Designing a minibinder for a phage tail fiber assembly protein

The target is a Caudovirales tail fiber assembly family protein from Enterobacteriaceae, or possibly one domain of it.

Target sequence: MKYFLDNDGNVFAYEDDGSQDYLIDGKTEISKDKANSILNPPLSQEEITTENEILKSRLRTVADTEIVWRQDAVDAGIATDEETAALSEWKKYRVLLMRVDTAKPVWPTPPGGQAS

Starting binder, 94 residues: SLPSLRGTFVDDDGVLLRVLVRQDRDSPNVLGIGVPQPHPDPRRPRRPLWNHVNRRQMRSIEARLRSAYPDLSPRIVRRVAAMAREVRRRVDAQ

Predicted starting complex, target first:
Amino acid sequence: MKYFLDNDGNVFAYEDDGSQDYLIDGKTEISKDKANSILNPPLSQEEITTENEILKSRLRTVADTEIVWRQDAVDAGIATDEETAALSEWKKYRVLLMRVDTAKPVWPTPPGGQAS
Amino acid sequence: SLPSLRGTFVDDDGVLLRVLVRQDRDSPNVLGIGVPQPHPDPRRPRRPLWNHVNRRQMRSIEARLRSAYPDLSPRIVRRVAAMAREVRRRVDAQ
């Protein structure tokens, strides 16, 4: 594949066997890396923040789930030692998670896991 | 196989256009839109000119198609845009 850019910023791709050479008049040949840069620009700050807000919400839901049933077990007097210890760790995780700045995130590590 | 659609349209001059829209093999964020273009020698077959658009560019897809293919009628542009939106939807549903 060869890549071309027109004056309006449209990216075109075609076979480099010469069969489409008549289509390239008025266009500028660009490298594959340049075409990829145009087509896959870095996310804007707004897009980054939005993606991180979605992630934070999903992680909060997981933490809430892990906390709620363990808190119920403690409240009912039937929690195991493991459940009580994990409850403490999930509560700490949720506090750190809620403090994450979604524009410049530093994600906490969930209990028993690694931050991805 | 990657999401794709083929549409067959008749333009205002009565010419049969076989338009293709497909997810790019190397960039899942990118669609290729192939619109047949006439050769200056009428004995030569029409070949698709592939325009590549990303997810962000889909917000203005009709204007972009008119820019990339200035000879397409507005009716055909709307149909091709609908194809591109459908392929975009299928890619996003994976």

The target's site includes a strand from Gly9 to Tyr14, a loop leading to the helical residues Tyr22 and Leu23, and another helix bearing Leu39. All structures and binding effects described here come from computation, and none has been measured at the bench.

Each mutant is made from the incumbent, the best design so far, and compared with it. Swaps are always in the binder, and they carry forward only when a mutant becomes the incumbent.

1. Binder Arg47 hydrogen-bonds to target Ser19. Is it true, as a colleague thinks, that Arg47→Thr binds more poorly than the starting design? Prediction: Yes, far more poorly. The mutant cannot be placed on the target with confidence, so its contacts are unknown. Threonine may be too short to reach the loop that arginine touches.

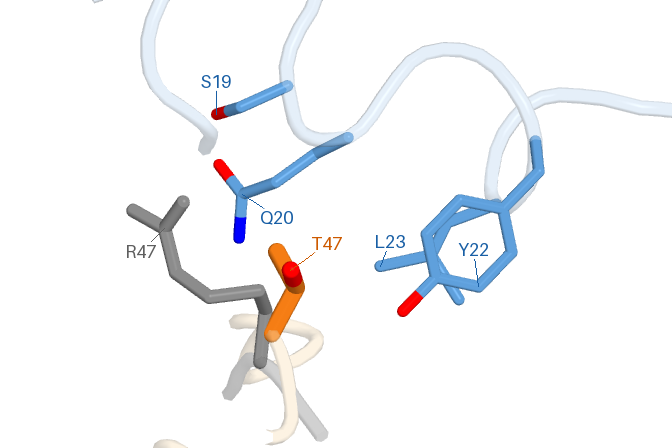
Arg47→Thr overlaid on the earlier pose near target Ser19, Gln20, Tyr22 and Leu23, with the old side chain gray, the new one orange and target residues blue. Throughout, dashed lines are the polar contacts of just the one model drawn; the discussion ignores those that don't recur across predictions.

2. Binder Asn51 hydrogen-bonds to the backbone of target Val11 and rests against Phe12. Say we introduce Asn51→Leu: gain, loss, or no real change in binding? Prediction: Gain, and this mutant becomes the incumbent. Leu51 lies against target Asn10 and Phe12. Elsewhere, binder Arg47 gains a salt bridge to Asp17, Leu49 a contact with Phe4, and Arg64 a hydrogen bond to Asn10. Fuller coverage of the target strand probably outweighs the lost hydrogen bond.

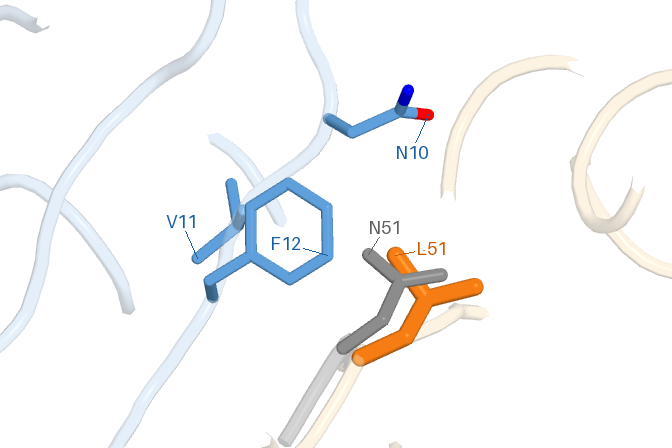
Asn51→Leu beside target Asn10, Val11 and Phe12.

3. Binder Arg22 grazes target Met1, and Asn54 hydrogen-bonds to the backbone of target Leu39. With Arg22→Asn + Asn54→Val, would the binder hold on more firmly? Prediction: No, far less firmly. No reliable pose emerges. Valine's side chain cannot make asparagine's hydrogen bond, which may matter, but the two swaps cannot be judged separately.

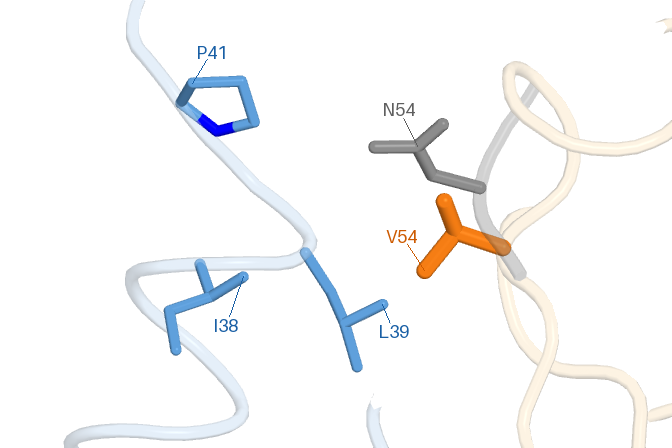
Asn54→Val overlaid on the earlier pose near target Ile38, Leu39 and Pro41.

4. The backbone of binder Pro38 hydrogen-bonds to target Tyr22, while His52 pairs backbones with target Val11 and touches Ala13 and Leu39. Claim: Pro38→Met + His52→Trp binds better than the incumbent. Agree or disagree? Prediction: Disagree; it is about equal. Both backbone bonds persist, and Trp52 meets target Tyr3, Val11, Ala35 and Leu39. Binder Arg47, Leu49 and Asn54 also add packing, so the contacts do not explain the tie.

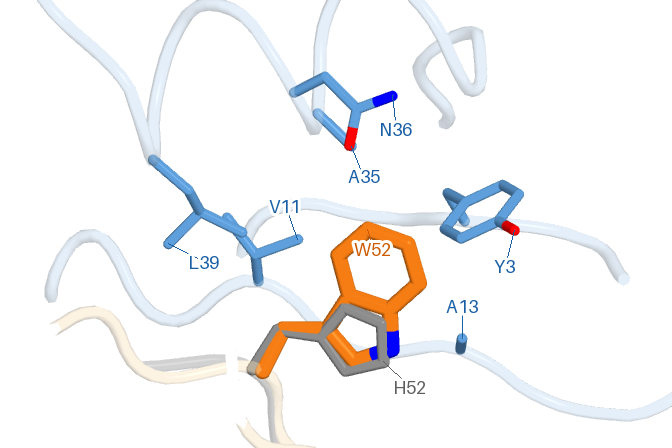
His52→Trp among target Tyr3, Val11, Ala13, Ala35, Asn36 and Leu39.

5. Arg18, in the binder's second strand, has no lasting contact with the target. A colleague expects Arg18→Leu to bind more poorly than the incumbent. Is that so? Prediction: Yes, by a wide margin. Leu18 makes no lasting contact either, yet the binder sits differently on the target. An indirect effect through the binder's fold is possible, but the contacts offer no explanation.

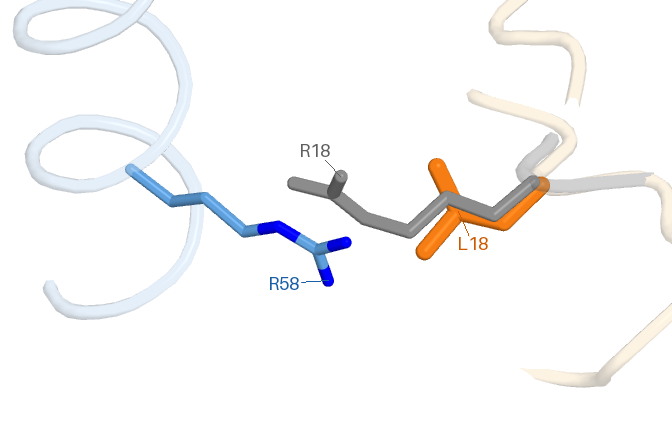
Arg18→Leu with target Arg58, the old binder overlaid on the mutant's pose.

6. Pro40, in a binder loop, leans on target Tyr22. Suppose we make Pro40→Glu: gain, loss, or no real change? Prediction: No real change. Glu40 still lies against Tyr22, although binder His39 loses its contact with that ring. Packing here apparently does not require proline.

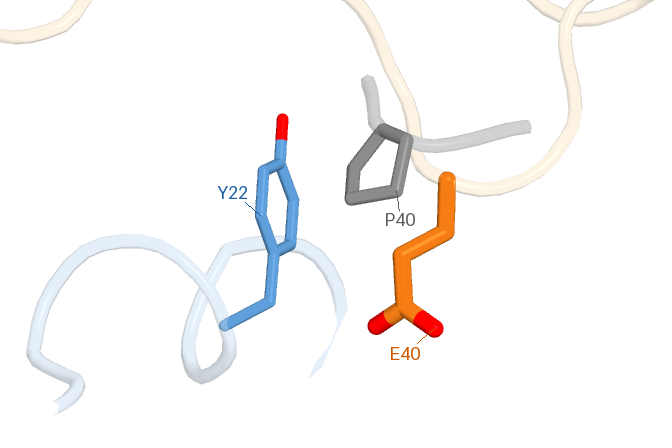
Pro40→Glu beside target Tyr22.

7. In the binder's helices, Arg56 forms a salt bridge with target Glu47, and Ala68 touches target Phe12. Would Arg56→Ile + Ala68→Glu give a firmer hold? Prediction: No, a much weaker one. Ile56 has no stable partner. Glu68 touches Phe12 and hydrogen-bonds to Asn10, but sits near the target's acidic Asp6 and Asp8, and binder Ser67 loses its bonds to Asp8 and Asn10. Charge repulsion and the missing salt bridge are both plausible causes.

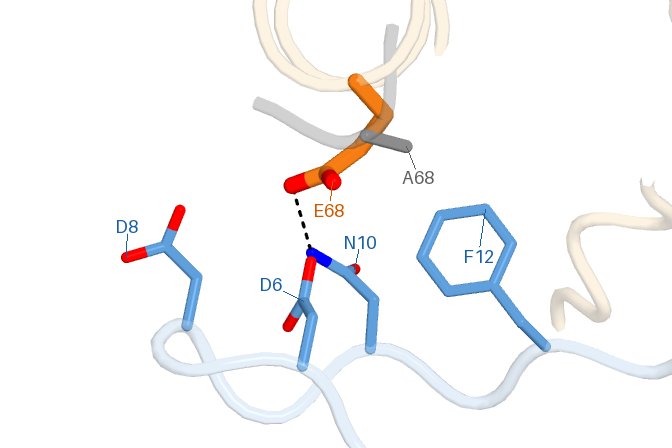
Ala68→Glu with target Asp6, Asp8, Asn10 and Phe12.

8. Binder Leu51 covers target Asn10 and Phe12. Claim: Leu51→Ser improves on the incumbent. Agree or disagree? Prediction: Disagree; it binds far worse. Ser51 keeps only Phe12. Binder Arg47 loses its salt bridge to Asp17 and its packing against Gln20, and Pro38 loses its bond to Tyr22. Serine seems too small to fill this position, with effects that spread along the interface.

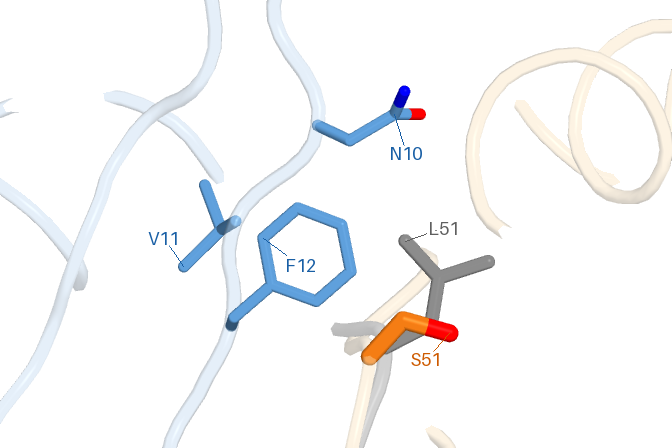
Leu51→Ser beside target Asn10, Val11 and Phe12.

9. Binder Arg47 engages target Asp17, Ser19 and Gln20, and Asn54 bonds to the backbone of target Leu39. Does Arg47→Gln + Asn54→Val weaken binding, as a colleague suspects? Prediction: Yes, greatly. The binder shifts to another pose, with Gln47 against target Leu39 and Val54 just brushing Tyr22 and Leu23. Losing the positive charge that faces Asp17 may contribute, in line with Arg47→Thr, but the share due to Asn54→Val is unknown.

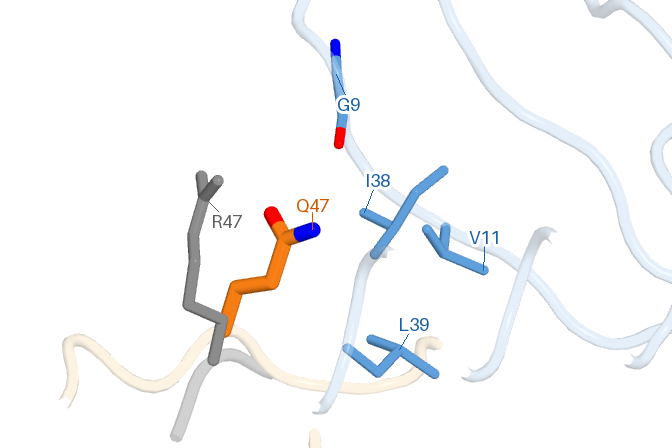
Arg47→Gln with target Gly9, Val11, Ile38 and Leu39, the old binder overlaid on the mutant's pose.

10. Binder Leu51 rests on target Asn10 and Phe12, while Arg59 has no regular target partner. Say we engineer Leu51→His + Arg59→Ala: gain, loss, or no real change? Prediction: No real change. His51 covers the same pair and hydrogen-bonds to Asn10, while binder Arg64 loses its bond to Asn10 and Tyr69 its contact with Phe12. Spanning both target residues may matter more at position 51 than being strictly hydrophobic.

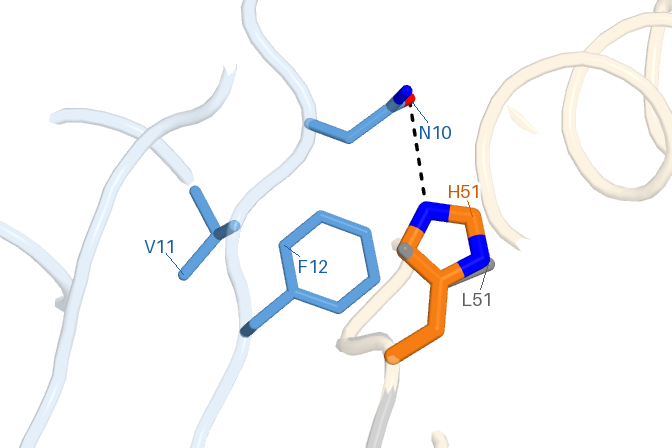
Leu51→His beside target Asn10, Val11 and Phe12.

11. Binder Val53 only skims target Leu39, and Arg64 hydrogen-bonds to target Asn10. Would the binder grip more firmly with Val53→Met + Arg64→Ser? Prediction: No, less firmly. Met53 remains at the fringe of Leu39, and Ser64 hardly reaches Asn10. The lost hydrogen bond is a reasonable suspect, though a cost from methionine cannot be excluded.

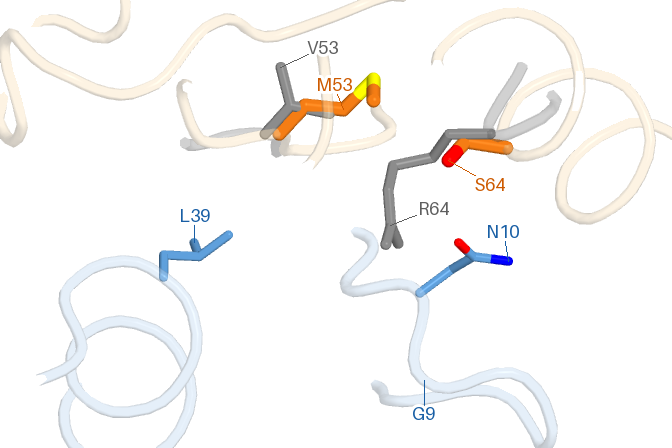
Val53→Met + Arg64→Ser with target Gly9, Asn10 and Leu39.

12. Binder Arg22 lightly touches target Met1, and Arg64 bonds to target Asn10. A colleague thinks Arg22→Ser + Arg64→Ser binds more poorly than the incumbent. Is it true? Prediction: Yes, it binds more poorly. Ser22 has no persistent contact and Ser64 only grazes Asn10, while binder Leu49 leaves Phe4 and Tyr69 leaves Phe12. Two setbacks sharing Arg64→Ser suggest that arginine's reach matters, although neither isolates that swap.

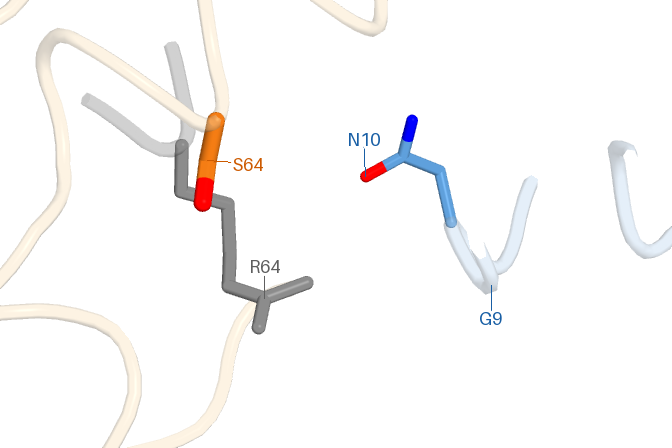
Arg64→Ser beside target Gly9 and Asn10.

13. Binder Pro40 rests on target Tyr22, while His52 touches target Ala13 and Leu39 and pairs backbones with Val11. Suppose we make Pro40→Ser + His52→Phe: gain, loss, or no real change? Prediction: Gain, and both swaps join Leu51 in the new incumbent. Ser40 lies against target Ser19 and hydrogen-bonds to its backbone through both main chain and side chain. Phe52 keeps the Val11 pairing and nestles among Tyr3, Val11, Phe12, Ala13 and Leu39. Binder His39 moves from Tyr22 to Ser19, Pro38 settles against Tyr22, and Gln37 gains a backbone bond to Gln20 as Pro48 loses one. The reseated loop, the better-filled hydrophobic patch, or both could be responsible.

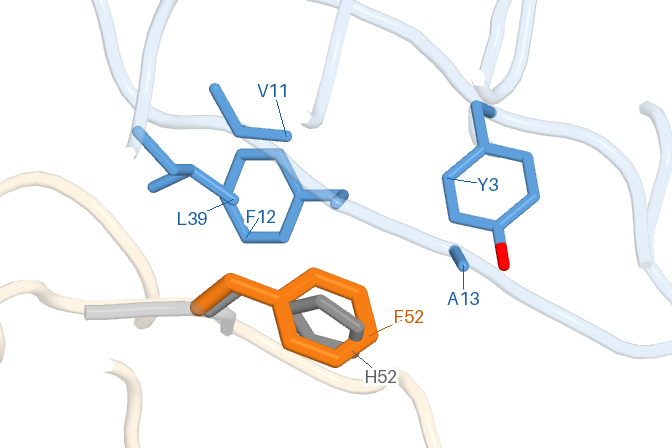
His52→Phe among target Tyr3, Val11, Phe12, Ala13 and Leu39.

14. In the binder's loops, Ser27 hydrogen-bonds to target Asn40, and Pro38 holds target Tyr22 by packing and a backbone bond. Claim: Ser27→Tyr + Pro38→Gln is a better binder than the incumbent. Agree or disagree? Prediction: Disagree; the two are about equal. Tyr27 instead touches and hydrogen-bonds to target Asn36, while Gln38 keeps the backbone bond but loses the packing. The exchanges may roughly cancel.

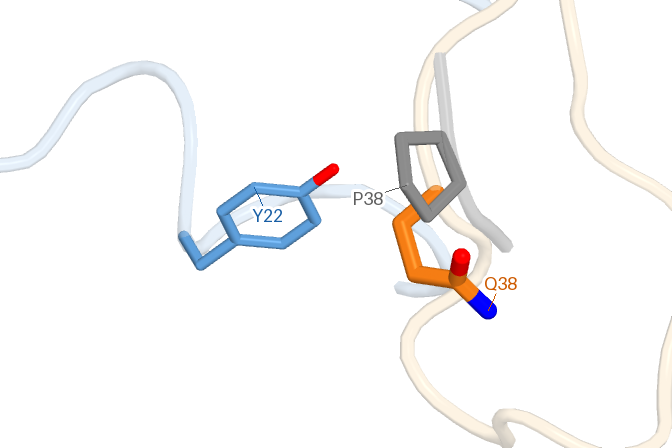
Pro38→Gln beside target Tyr22.

15. Binder Phe52 contacts target Tyr3, Val11, Phe12, Ala13 and Leu39. Does Phe52→Ile bind more poorly, as a colleague believes? Prediction: No, binding is comparable. Ile52 retains Tyr3, Val11, Leu39 and the backbone pairing, although binder Ser27 loses its bond to Asn40 and Arg56 its salt bridge to Glu47. A branched hydrophobic side chain appears to serve about as well as a ring.

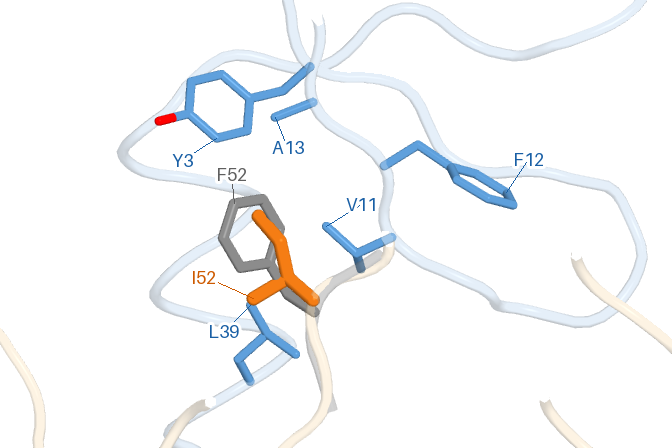
Phe52→Ile among target Tyr3, Val11, Phe12, Ala13 and Leu39.

16. Binder Pro38 touches and bonds to target Tyr22, and His39 lies against target Ser19. Would Pro38→Trp + His39→Phe hold the target more firmly? Prediction: No, less firmly. Trp38 finds no lasting contact, and Phe39 moves to target Gln20. Binder Asn29 gains a bond to Asn40, but Gln37 and Ser40 lose theirs to Gln20 and Ser19. The two bulky rings together probably disturb the loop's fit.

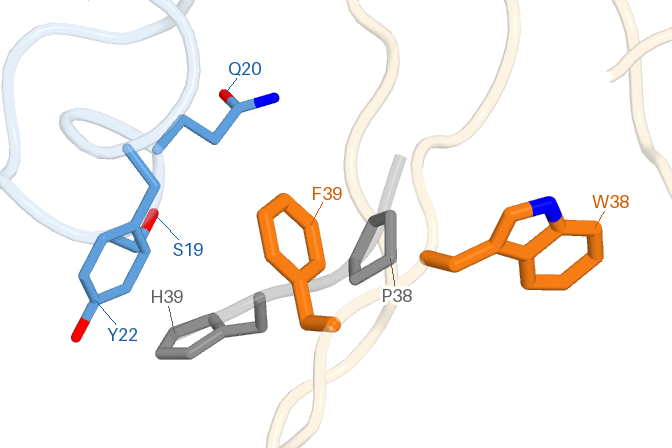
Pro38→Trp + His39→Phe with target Ser19, Gln20 and Tyr22.

17. Binder His39 sits against target Ser19. Say we introduce His39→Gln: gain, loss, or no real change? Prediction: No real change. Gln39 keeps that contact. Binder Pro38 gains a backbone bond to Gln20 but stops packing against Tyr22, and Ser40 stops packing against Ser19. The loop's hydrogen bonds survive, which may be why the swap is tolerated.

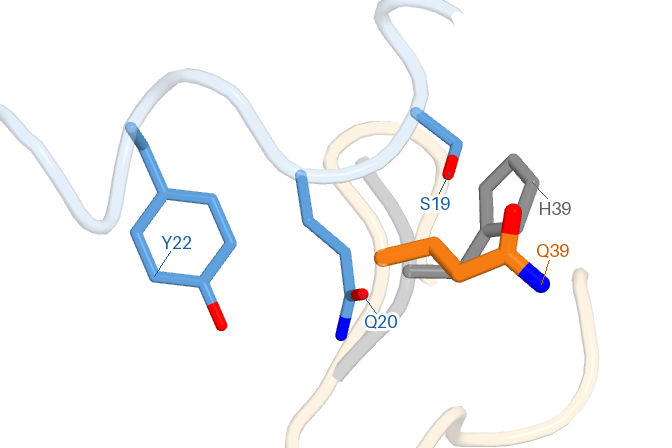
His39→Gln with target Ser19, Gln20 and Tyr22.

The best design overall is mutant 13, which carries Pro40→Ser + Asn51→Leu + His52→Phe and is predicted to bind far better than the starting design.

Final sequence: SLPSLRGTFVDDDGVLLRVLVRQDRDSPNVLGIGVPQPHSDPRRPRRPLWLFVNRRQMRSIEARLRSAYPDLSPRIVRRVAAMAREVRRRVDAQ

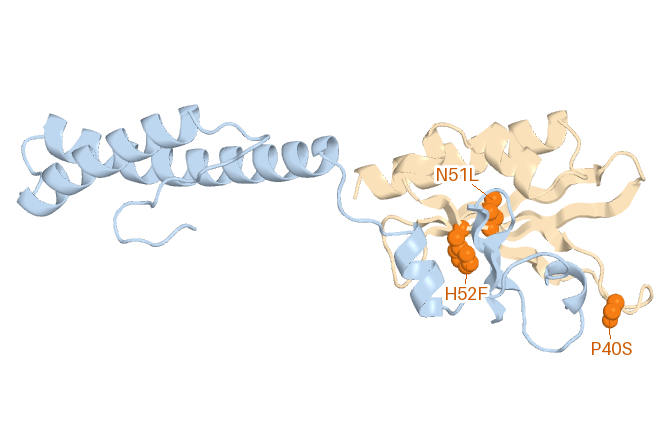
The whole final complex, with the target pale blue, the binder pale orange and the side chains changed by Pro40→Ser + Asn51→Leu + His52→Phe as orange spheres.

The predictions favor a binder whose strand pairs with the target's, through backbone bonds from Trp50 to target Ala13 and from position 52 to target Val11. Along that strand they favor arginine at 47, long and positive, facing target Asp17 and Ser19. Position 51 does best with a side chain that covers target Asn10 and Phe12, such as leucine or apparently histidine. At 52, phenylalanine and isoleucine both suit the patch around target Tyr3, Val11 and Leu39, though the gain with phenylalanine cannot be separated from that with Ser40. Binder Leu49 also packs broadly but is never varied.

Around the strand, the predictions favor a loop that hydrogen-bonds to target Ser19 and Gln20, as it does with serine at 40, and glutamine is tolerated at either 38 or 39. They also support keeping binder Asn54, Arg56 and Arg64 for their polar contacts, and a small, uncharged residue at 68, although that evidence comes from paired swaps. They disfavor shorter, neutral residues at 47, serine at 51, bulky aromatics at both 38 and 39, and probably negative charge near target Asp6 and Asp8. They also disfavor leucine in place of binder Arg18, even though that position makes no steady contact with the target.